The target is a baseplate wedge protein, or possibly one domain of it, from an unclassified tailed phage of the class Caudoviricetes. Its binding site is mostly helical and brings together two stretches of the chain, one near the beginning and one at the very end.

Target sequence: MFERFFKMSLLNDTFDDSGYGHEDFKTVIEDHLPILSRADNIDQVINVAPIDAARWEYDFSGLLRFLGVQPQYHWATMRVNGLRSADEYRSDLIQIKIPSKEVIDRLYNYYNTVIRKSAG

Starting design, an 89-residue minibinder: MSPEKLEELKILARVLALIFRNLVRAGASPEEKLEILQLGVDVYFKVMGLGPVTKEDKEALKKYVREFVRENGPQYLEFQRYANIVLDN

The two are predicted to dock like this:
Amino acid sequence: MFERFFKMSLLNDTFDDSGYGHEDFKTVIEDHLPILSRADNIDQVINVAPIDAARWEYDFSGLLRFLGVQPQYHWATMRVNGLRSADEYRSDLIQIKIPSKEVIDRLYNYYNTVIRKSAG
Amino acid sequence: MSPEKLEELKILARVLALIFRNLVRAGASPEEKLEILQLGVDVYFKVMGLGPVTKEDKEALKKYVREFVRENGPQYLEFQRYANIVLDN
Repeated sequence: MFERFFKMSLLNDTFDDSGYGHEDFKTVIEDHLPILSRADNIDQVINVAPIDAARWEYDFSGLLRFLGVQPQYHWATMRVNGLRSADEYRSDLIQIKIPSKEVIDRLYNYYNTVIRKSAG
Repeated sequence: MSPEKLEELKILARVLALIFRNLVRAGASPEEKLEILQLGVDVYFKVMGLGPVTKEDKEALKKYVREFVRENGPQYLEFQRYANIVLDN
């Protein structure tokens, strides 16, 4: 219980990993990447100063925290920018696409309403 | 039907397969399988703003379920059977 509440660990970053980090939700996000990547579903594109990109190289989650992206949106943001893990970030990627929080939250509502029911 | 909606229905066919796999793993009854697959279609249309489910939508979904099963193998034939029942209603 307490471990799950803090993830697996608190790596922590005080992130509550209650459902947005669940593997089934990540699968929902993966299936919807074509929709999340549509221009009308990108809330903004942030241009990162080269020094900040260098500072956060190999740590995309750190960059996203620096940019003010809430932790529950980190996976979808990572995937929309073509990364499969935080350590894939390289400092030559300076235009960061931020997908719509509204669309991500609607997908989470679907997951929580339907897909969690199917698991038992 | 727009290409964007067709893409969403193709995605939904894959999501329904995930739902069904979870139902099988949980030991769901036949009634639960039908009920939750139906919910999976209806809630998706609501959440994604696709409007009322039409006959054209159901036929496209049946096609994408069939294609999913062809691509992913016969272990998904039970999924196809239940999806067809839901989509033929």

On the target, the site takes in helical residues from Asp24 to Ile35 and from Arg106 to Ala119, along with the loop residues Arg38 and Gly120. The binder faces it with its first two helices. Every swap below is made in the binder, and each variant is built on the running best and compared with it. All structures and binding outcomes here are computed predictions, not measurements.

## Position 64

Say we engineer Tyr64Phe into the binder: is the prediction a gain, a loss or no real change in binding? No real change. This residue sits on the third helix and makes no lasting contact with the target, with or without its hydroxyl. The starting design remains the running best.

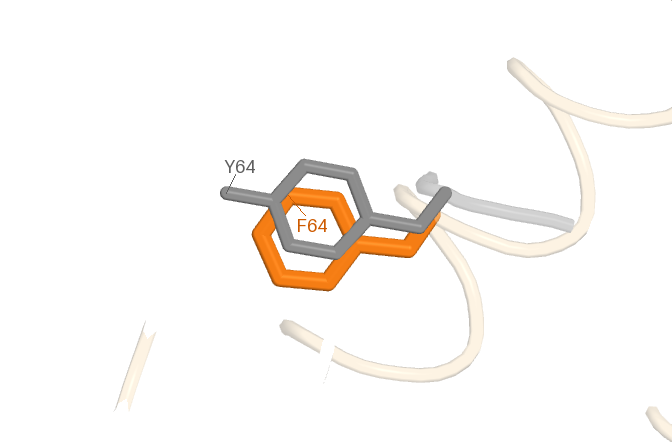
Tyr64Phe, with no target residue near enough to draw; close-ups show the old side chain in gray, the new one in orange and target residues in blue. Here and below, any dashes link polar atoms that lie close in one sampled model; a bond that most other predictions lack is treated as absent in the text.

## Position 8

Should Glu8Val be considered a gain-of-binding variant? Yes, it is predicted to gain binding, and it becomes the running best. On the first helix, Glu8 rests against the target's Ile35, whereas valine only grazes it. The binder's Glu4 and Glu7 lose their contacts with target Arg38, while its Leu18 picks up target Asp24. Removing a charge beside a hydrophobic residue may help, but the contacts do not clearly explain the gain.

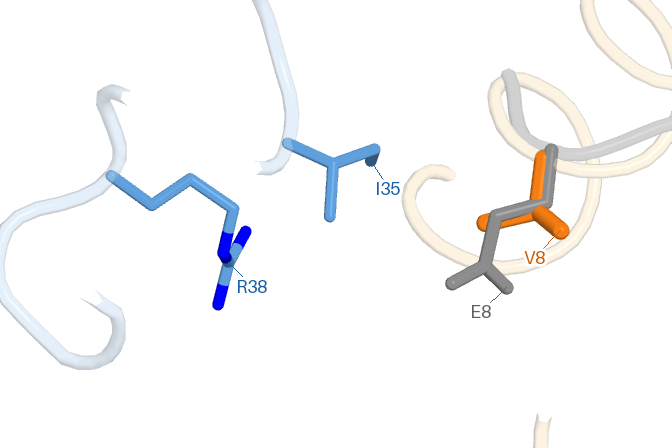
Glu8Val beside the target's Ile35 and Arg38.

## Positions 22 and 23

Compared with the running best, does the Asn22Trp and Leu23Asp version bind better? No, predicted binding declines sharply. Asn22, on the first helix, hydrogen-bonds to the target's Asp24 and Ser118; tryptophan merely lies against Asp24 and Ile115. Asp23 loses leucine's packing and backbone hydrogen bond with Ser118, and the salt bridge from binder Arg21 to Asp24 also disappears. Either swap could be responsible.

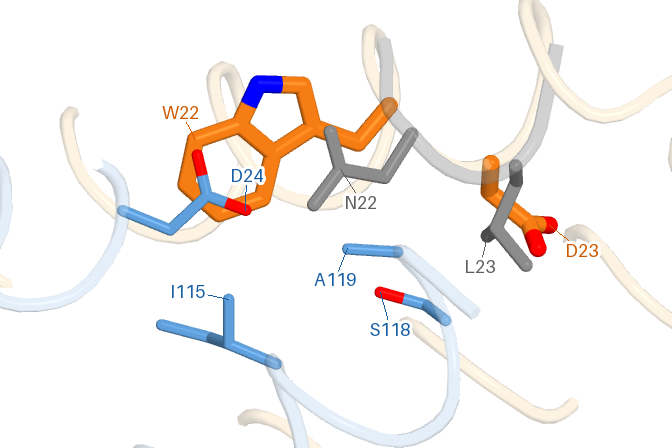
Asn22Trp and Leu23Asp near the target's Asp24, Ile115, Ser118 and Ala119.

## Glutamate at 22, tyrosine at 23

Can Asn22Glu with Leu23Tyr be regarded as beneficial for engaging the target? No, the pair is predicted to be strongly detrimental. Glu22 holds no stable contact, perhaps because its charge is repelled by the target's Asp24. Tyr23 still leans on target Ser118 but lacks the backbone hydrogen bond, and binder Leu18 comes away from target Asp24, Thr27 and Ile115.

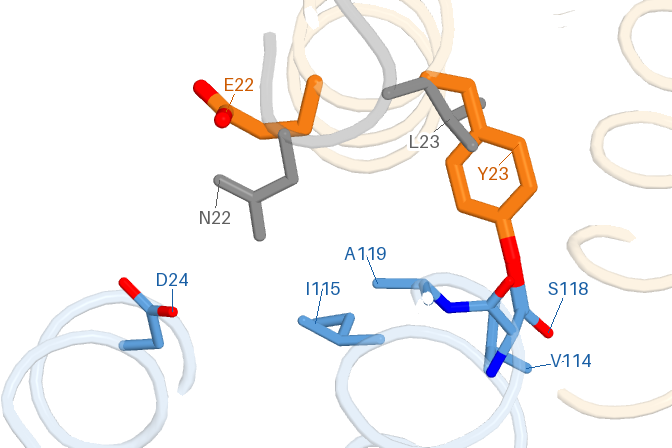
Asn22Glu and Leu23Tyr with the target's Asp24, Val114, Ile115, Ser118 and Ala119.

## Positions 22 and 40

Suppose we introduce Asn22Leu and Gly40Ala: gain, loss or no real change? A predicted loss. Leucine is close to asparagine in size and still touches the target's Asp24 and Ser118, but its side chain cannot hydrogen-bond to them. Arg21 on the binder again loses its salt bridge. On the second helix, Ala40 keeps glycine's backbone hydrogen bond to target Tyr110, so suspicion falls on position 22, though neither swap is isolated.

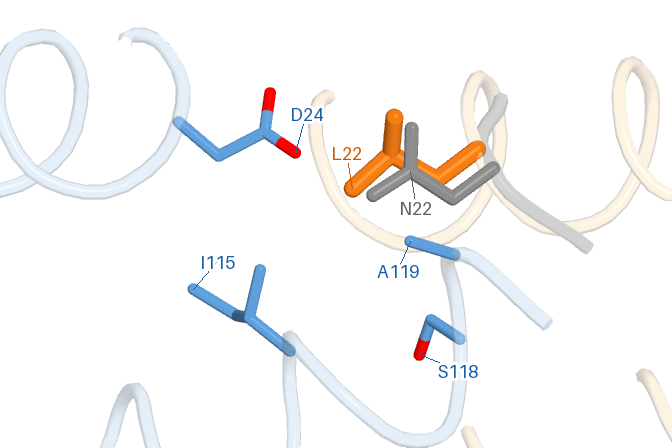
Asn22Leu near the target's Asp24, Ile115, Ser118 and Ala119.

## Position 44

Does Tyr44Trp count as a gain-of-binding variant? No, it is predicted to lose a great deal of binding. From the second helix, Tyr44 hydrogen-bonds to the target's His32 and fits against both His32 and Tyr110. With tryptophan, the binder has no reliable modelled placement. The larger ring, which lacks the hydroxyl, probably cannot reproduce that fit.

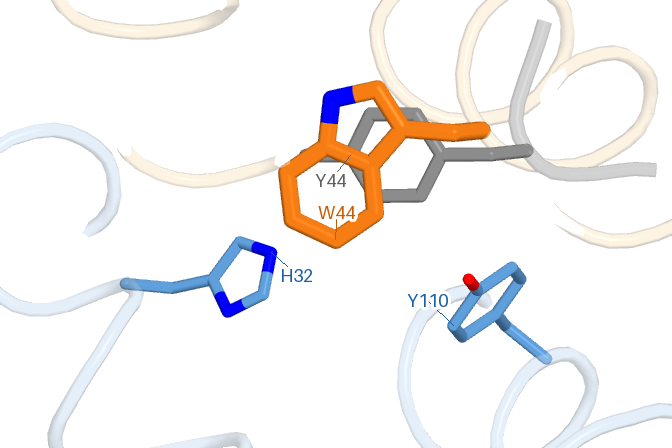
Tyr44Trp with the target's His32 and Tyr110.

## Phenylalanine at 22

Next to the running best, has the Asn22Phe version improved in binding? No, computed binding falls steeply. The ring touches the target's Asp24, Ile115 and Ser118 but replaces neither of asparagine's hydrogen bonds. The binder also loses Arg21's salt bridge and Leu18's contacts with Asp24 and Ile115. A swap at 22 is thus enough to do the damage alone, and all the replacements suggest that this spot needs a small, neutral hydrogen-bonding group.

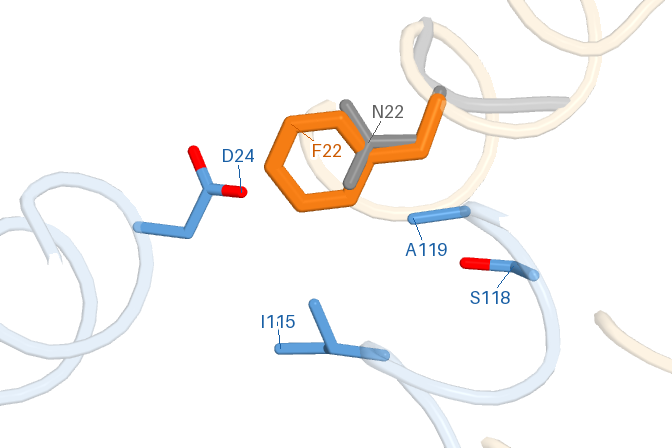
Asn22Phe with the target's Asp24, Ile115, Ser118 and Ala119, the old binder laid onto the new pose.

## Positions 23 and 47

Are Leu23Asn and Val47Tyr together beneficial for engagement? No, they are predicted to be detrimental. On the second helix, Tyr47 trades valine's contact with target Arg106 for packing on Asn109 and Tyr110 and a hydrogen bond to Thr113. Meanwhile Asn23 only brushes target Ser118, and binder Asn22 loses its hydrogen bond to that serine. The loosening around Ser118 may outweigh the new contacts.

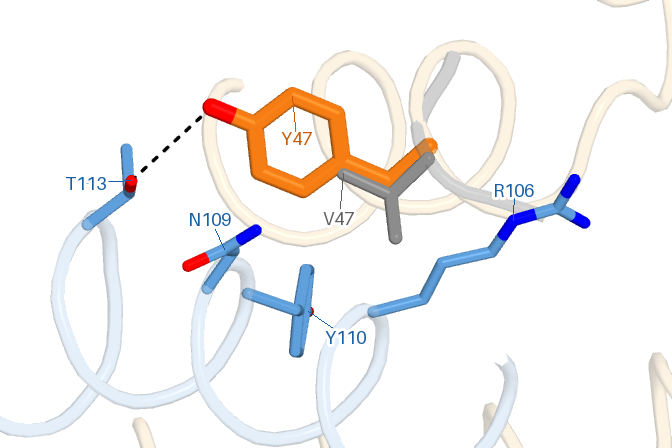
Val47Tyr among the target's Arg106, Asn109, Tyr110 and Thr113.

## Position 4

Say we put Glu4Leu into the binder: gain, loss or no real change? No real change is predicted. Near the start of the first helix, glutamate hardly reaches the target's Arg38. Leucine packs against it, and binder Val8 settles onto target Ile35, but these contacts at the edge of the site seem to add little. The swap is not kept.

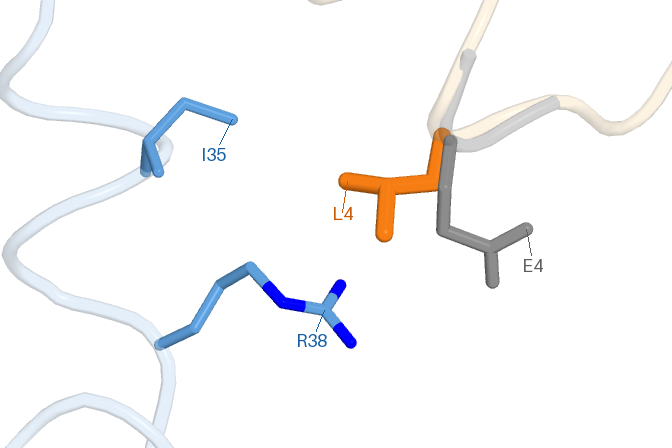
Glu4Leu near the target's Ile35 and Arg38.

## Positions 11 and 23

Should Ile11Met with Leu23Met be considered a gain-of-binding variant? No, the predicted loss is large. Ile11, on the first helix, nestles against the target's Asp31, His32 and Ile35; methionine gives up Asp31 and reaches Pro34. Met23 preserves leucine's contacts with target Ser118. The branched isoleucine may fit better than a flexible chain, but the swaps are not separated, and such modest contact changes leave the size of the loss unexplained.

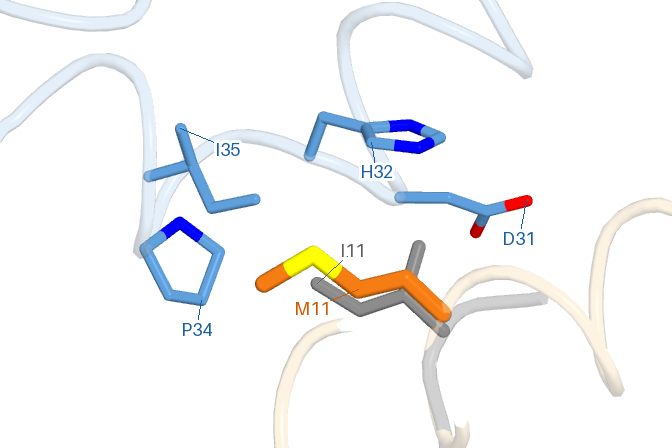
Ile11Met against the target's Asp31, His32, Pro34 and Ile35.

## Positions 10 and 36

Compared with the running best, does the Lys10Arg and Ile36Met version bind better? Yes, predicted binding improves, and both swaps are carried forward. Position 10, on the first helix, has no lasting target contact as lysine or arginine. On the second helix, Ile36 only skims the target's Val114, Lys117 and Ser118, whereas the longer methionine packs against them. That reach is the likelier cause, although the swaps arrive together.

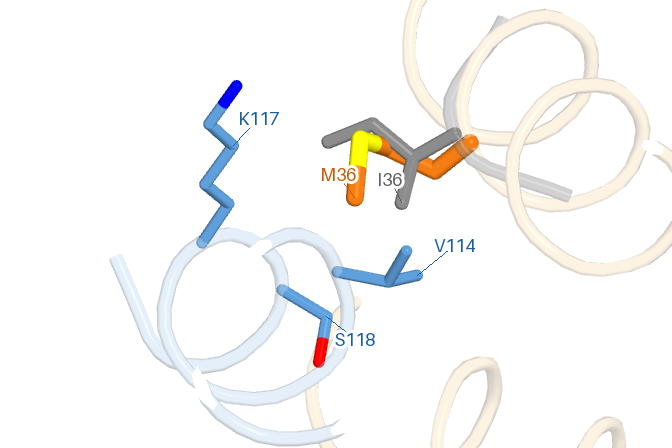
Ile36Met beside the target's Val114, Lys117 and Ser118.

## Positions 14 and 19

Can Arg14Tyr with Ile19His be regarded as beneficial? No, this first-helix pair is predicted to be highly detrimental. Tyrosine touches the target's Asp31 but cannot form arginine's salt bridge with it. His19 keeps contact with target Val114 and Ile115 and adds a hydrogen bond to Ser118, but leaves Tyr110. Both the lost charge pair and a polar ring in a hydrophobic patch could contribute.

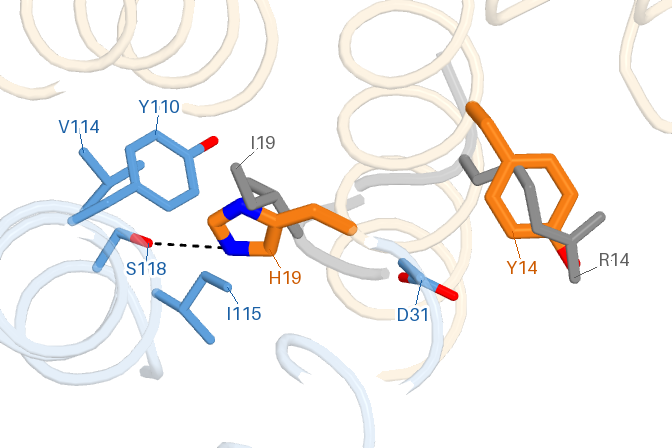
Ile19His and Arg14Tyr with the target's Asp31, Tyr110, Val114, Ile115 and Ser118.

## Position 26

Suppose we engineer in Ala26Gln: gain, loss or no real change? No real change in modelled binding. At the end of the first helix, alanine lightly touches the target's Ser118, Ala119 and Gly120. Glutamine hydrogen-bonds to the backbone of Ser118, but a bond at the rim may do little more than replace one to water. Alanine stays.

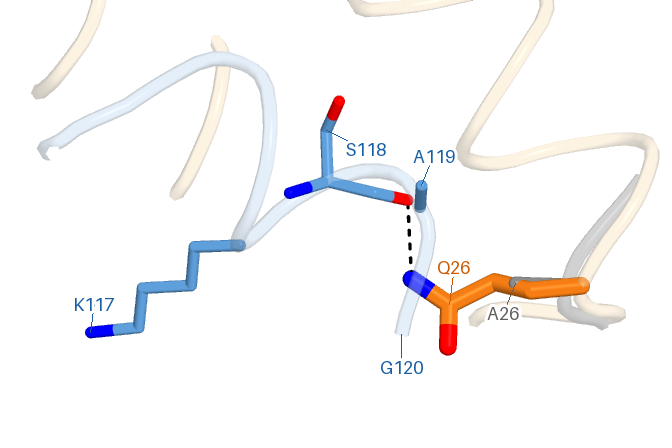
Ala26Gln near the target's Lys117, Ser118, Ala119 and Gly120.

## Phenylalanine at 8

Is Val8Phe a gain-of-binding variant? No, the predicted effect is neutral. The ring packs on the target's Ile35, which valine only grazes, and binder Glu7 joins it there. The original glutamate also packed on Ile35, so covering this residue does not seem to be what position 8 contributes. Valine stays.

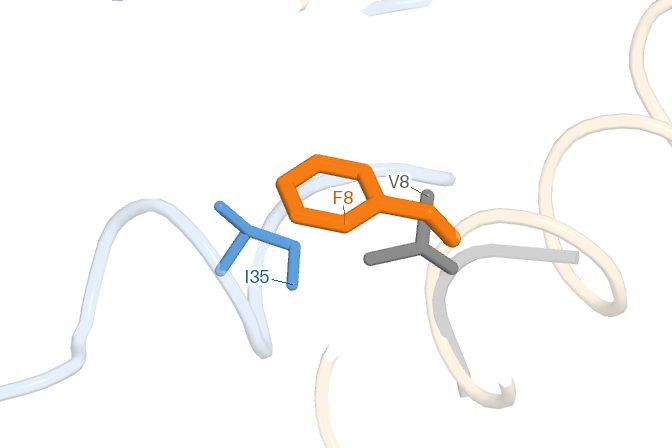
Val8Phe beside the target's Ile35.

## Valine at 36

Against the running best, does the Met36Val version show improved binding? No, predicted binding declines. The short valine scarcely reaches the target's Val114 and Ser118 and misses Lys117, and binder Asn22 loses its hydrogen bond to Ser118. This supports the idea that methionine's length matters here, so Met36 is retained.

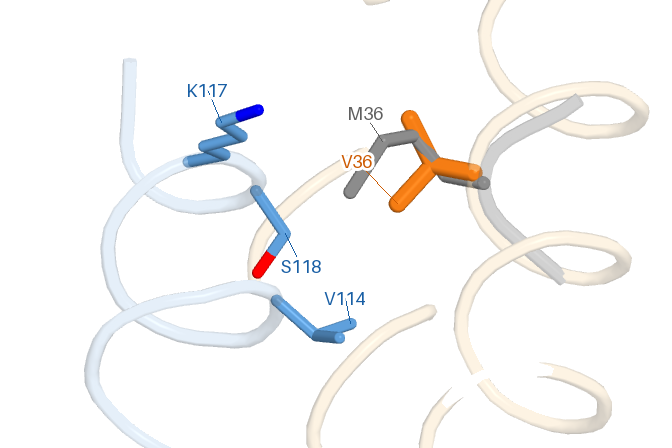
Met36Val with the target's Val114, Lys117 and Ser118.

## Positions 4 and 44

Do Glu4Asp and Tyr44Arg together benefit engagement of the target? No, they are predicted to be severely detrimental, and the complex cannot be modelled with confidence. Glu4 has only a glancing contact with target Arg38 and tolerates leucine. The likelier cause is therefore the loss of Tyr44's ring and hydroxyl at target His32 and Tyr110, as with tryptophan.

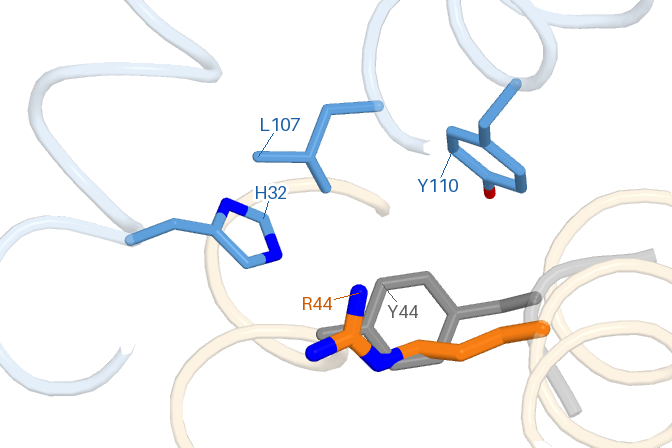
Tyr44Arg with the target's His32, Leu107 and Tyr110, the variant laid onto the earlier design's pose.

## Leucine at 40

Say we build Gly40Leu into the binder: gain, loss or no real change? A large predicted loss, with no dependable binding pose. Gly40 lies close enough to the target's Tyr110 to hydrogen-bond to it through the backbone. Alanine preserves that bond in the earlier paired variant, but leucine probably takes up more room than there is.

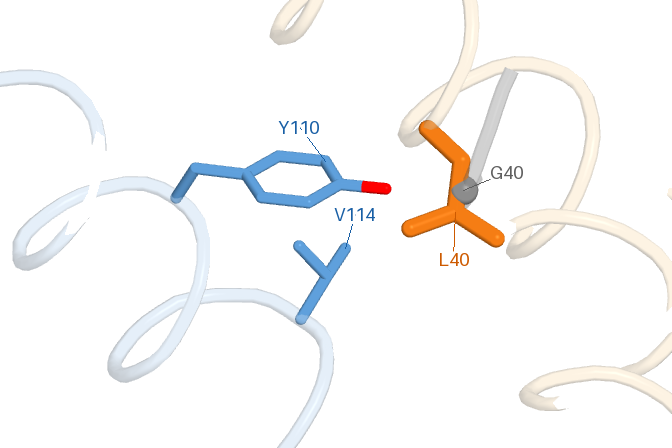
Gly40Leu next to the target's Tyr110 and Val114.

## Glutamine at 47

Should Val47Gln be considered a gain-of-binding variant? No, computed binding is about the same. Valine rests on the target's Arg106 and Tyr110, while glutamine makes only faint contact with these and Asn109. Snug packing here appears dispensable, and the swap is not adopted.

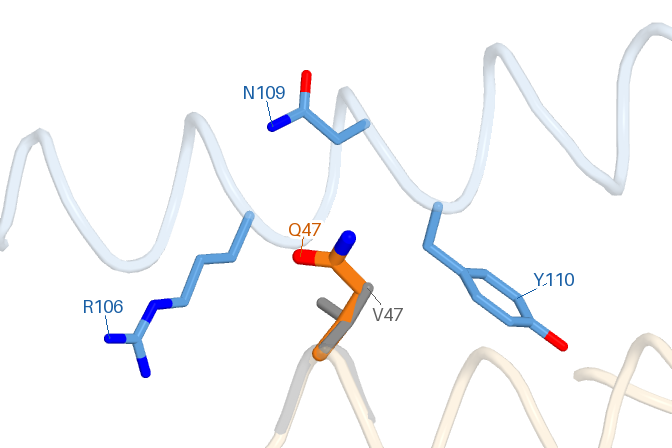
Val47Gln near the target's Arg106, Asn109 and Tyr110.

## Valine at 19

Compared with the running best, has the Ile19Val version improved in binding? No, predicted binding is on a par. The smaller valine keeps the target's Val114 but no longer packs on Tyr110 or Ile115. Staying hydrophobic against Val114 may be enough. Isoleucine remains.

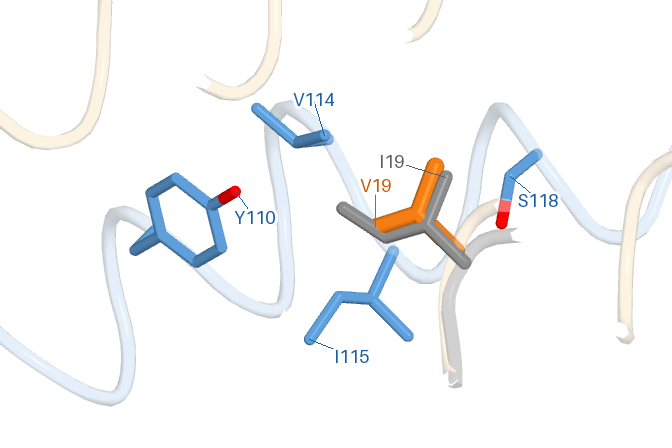
Ile19Val with the target's Tyr110, Val114, Ile115 and Ser118.

## What the target wants

The best design overall carries Glu8Val, Lys10Arg and Ile36Met. It is predicted to bind better than the starting design, with a confidently modelled interface.

Final sequence: MSPEKLEVLRILARVLALIFRNLVRAGASPEEKLEMLQLGVDVYFKVMGLGPVTKEDKEALKKYVREFVRENGPQYLEFQRYANIVLDN

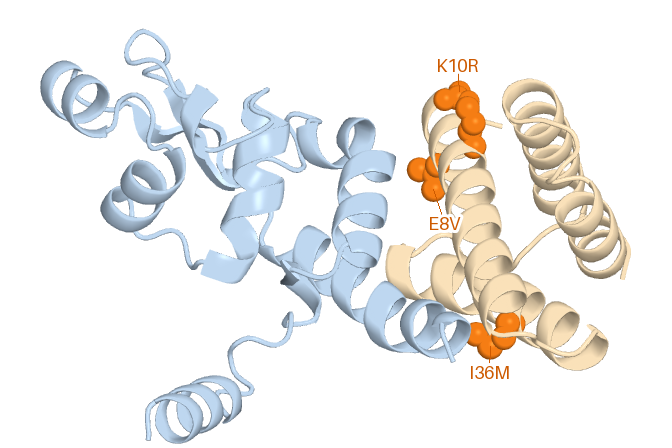
The whole final complex, with the target in pale blue, the binder in pale orange and the side chains that differ from the start as orange spheres.

On the binder's first helix, the predictions favor asparagine at 22, linking the target's Asp24 and Ser118. Around it, the best design has Arg14 and Arg21 paired with target Asp31 and Asp24, and hydrophobic side chains at 11, 15, 18, 19 and 23. Position 19 accepts isoleucine or valine, and position 8 does better with an uncharged, hydrophobic residue than with glutamate. The evidence for keeping Ile11, Arg14 and Leu23 comes only from paired swaps.

On the second helix, the predictions favor tyrosine at 44 against target His32 and Tyr110, glycine at 40 for a close approach to Tyr110, and the long, flexible methionine at 36 to reach Val114, Lys117 and Ser118.

They argue against bulk at 40, replacing Asn22 or Tyr44, and shortening the side chain at 36. Binder positions 4, 26, 47 and 64 tolerate the single swaps tried, and extra contacts at the rim bring no predicted gain on their own.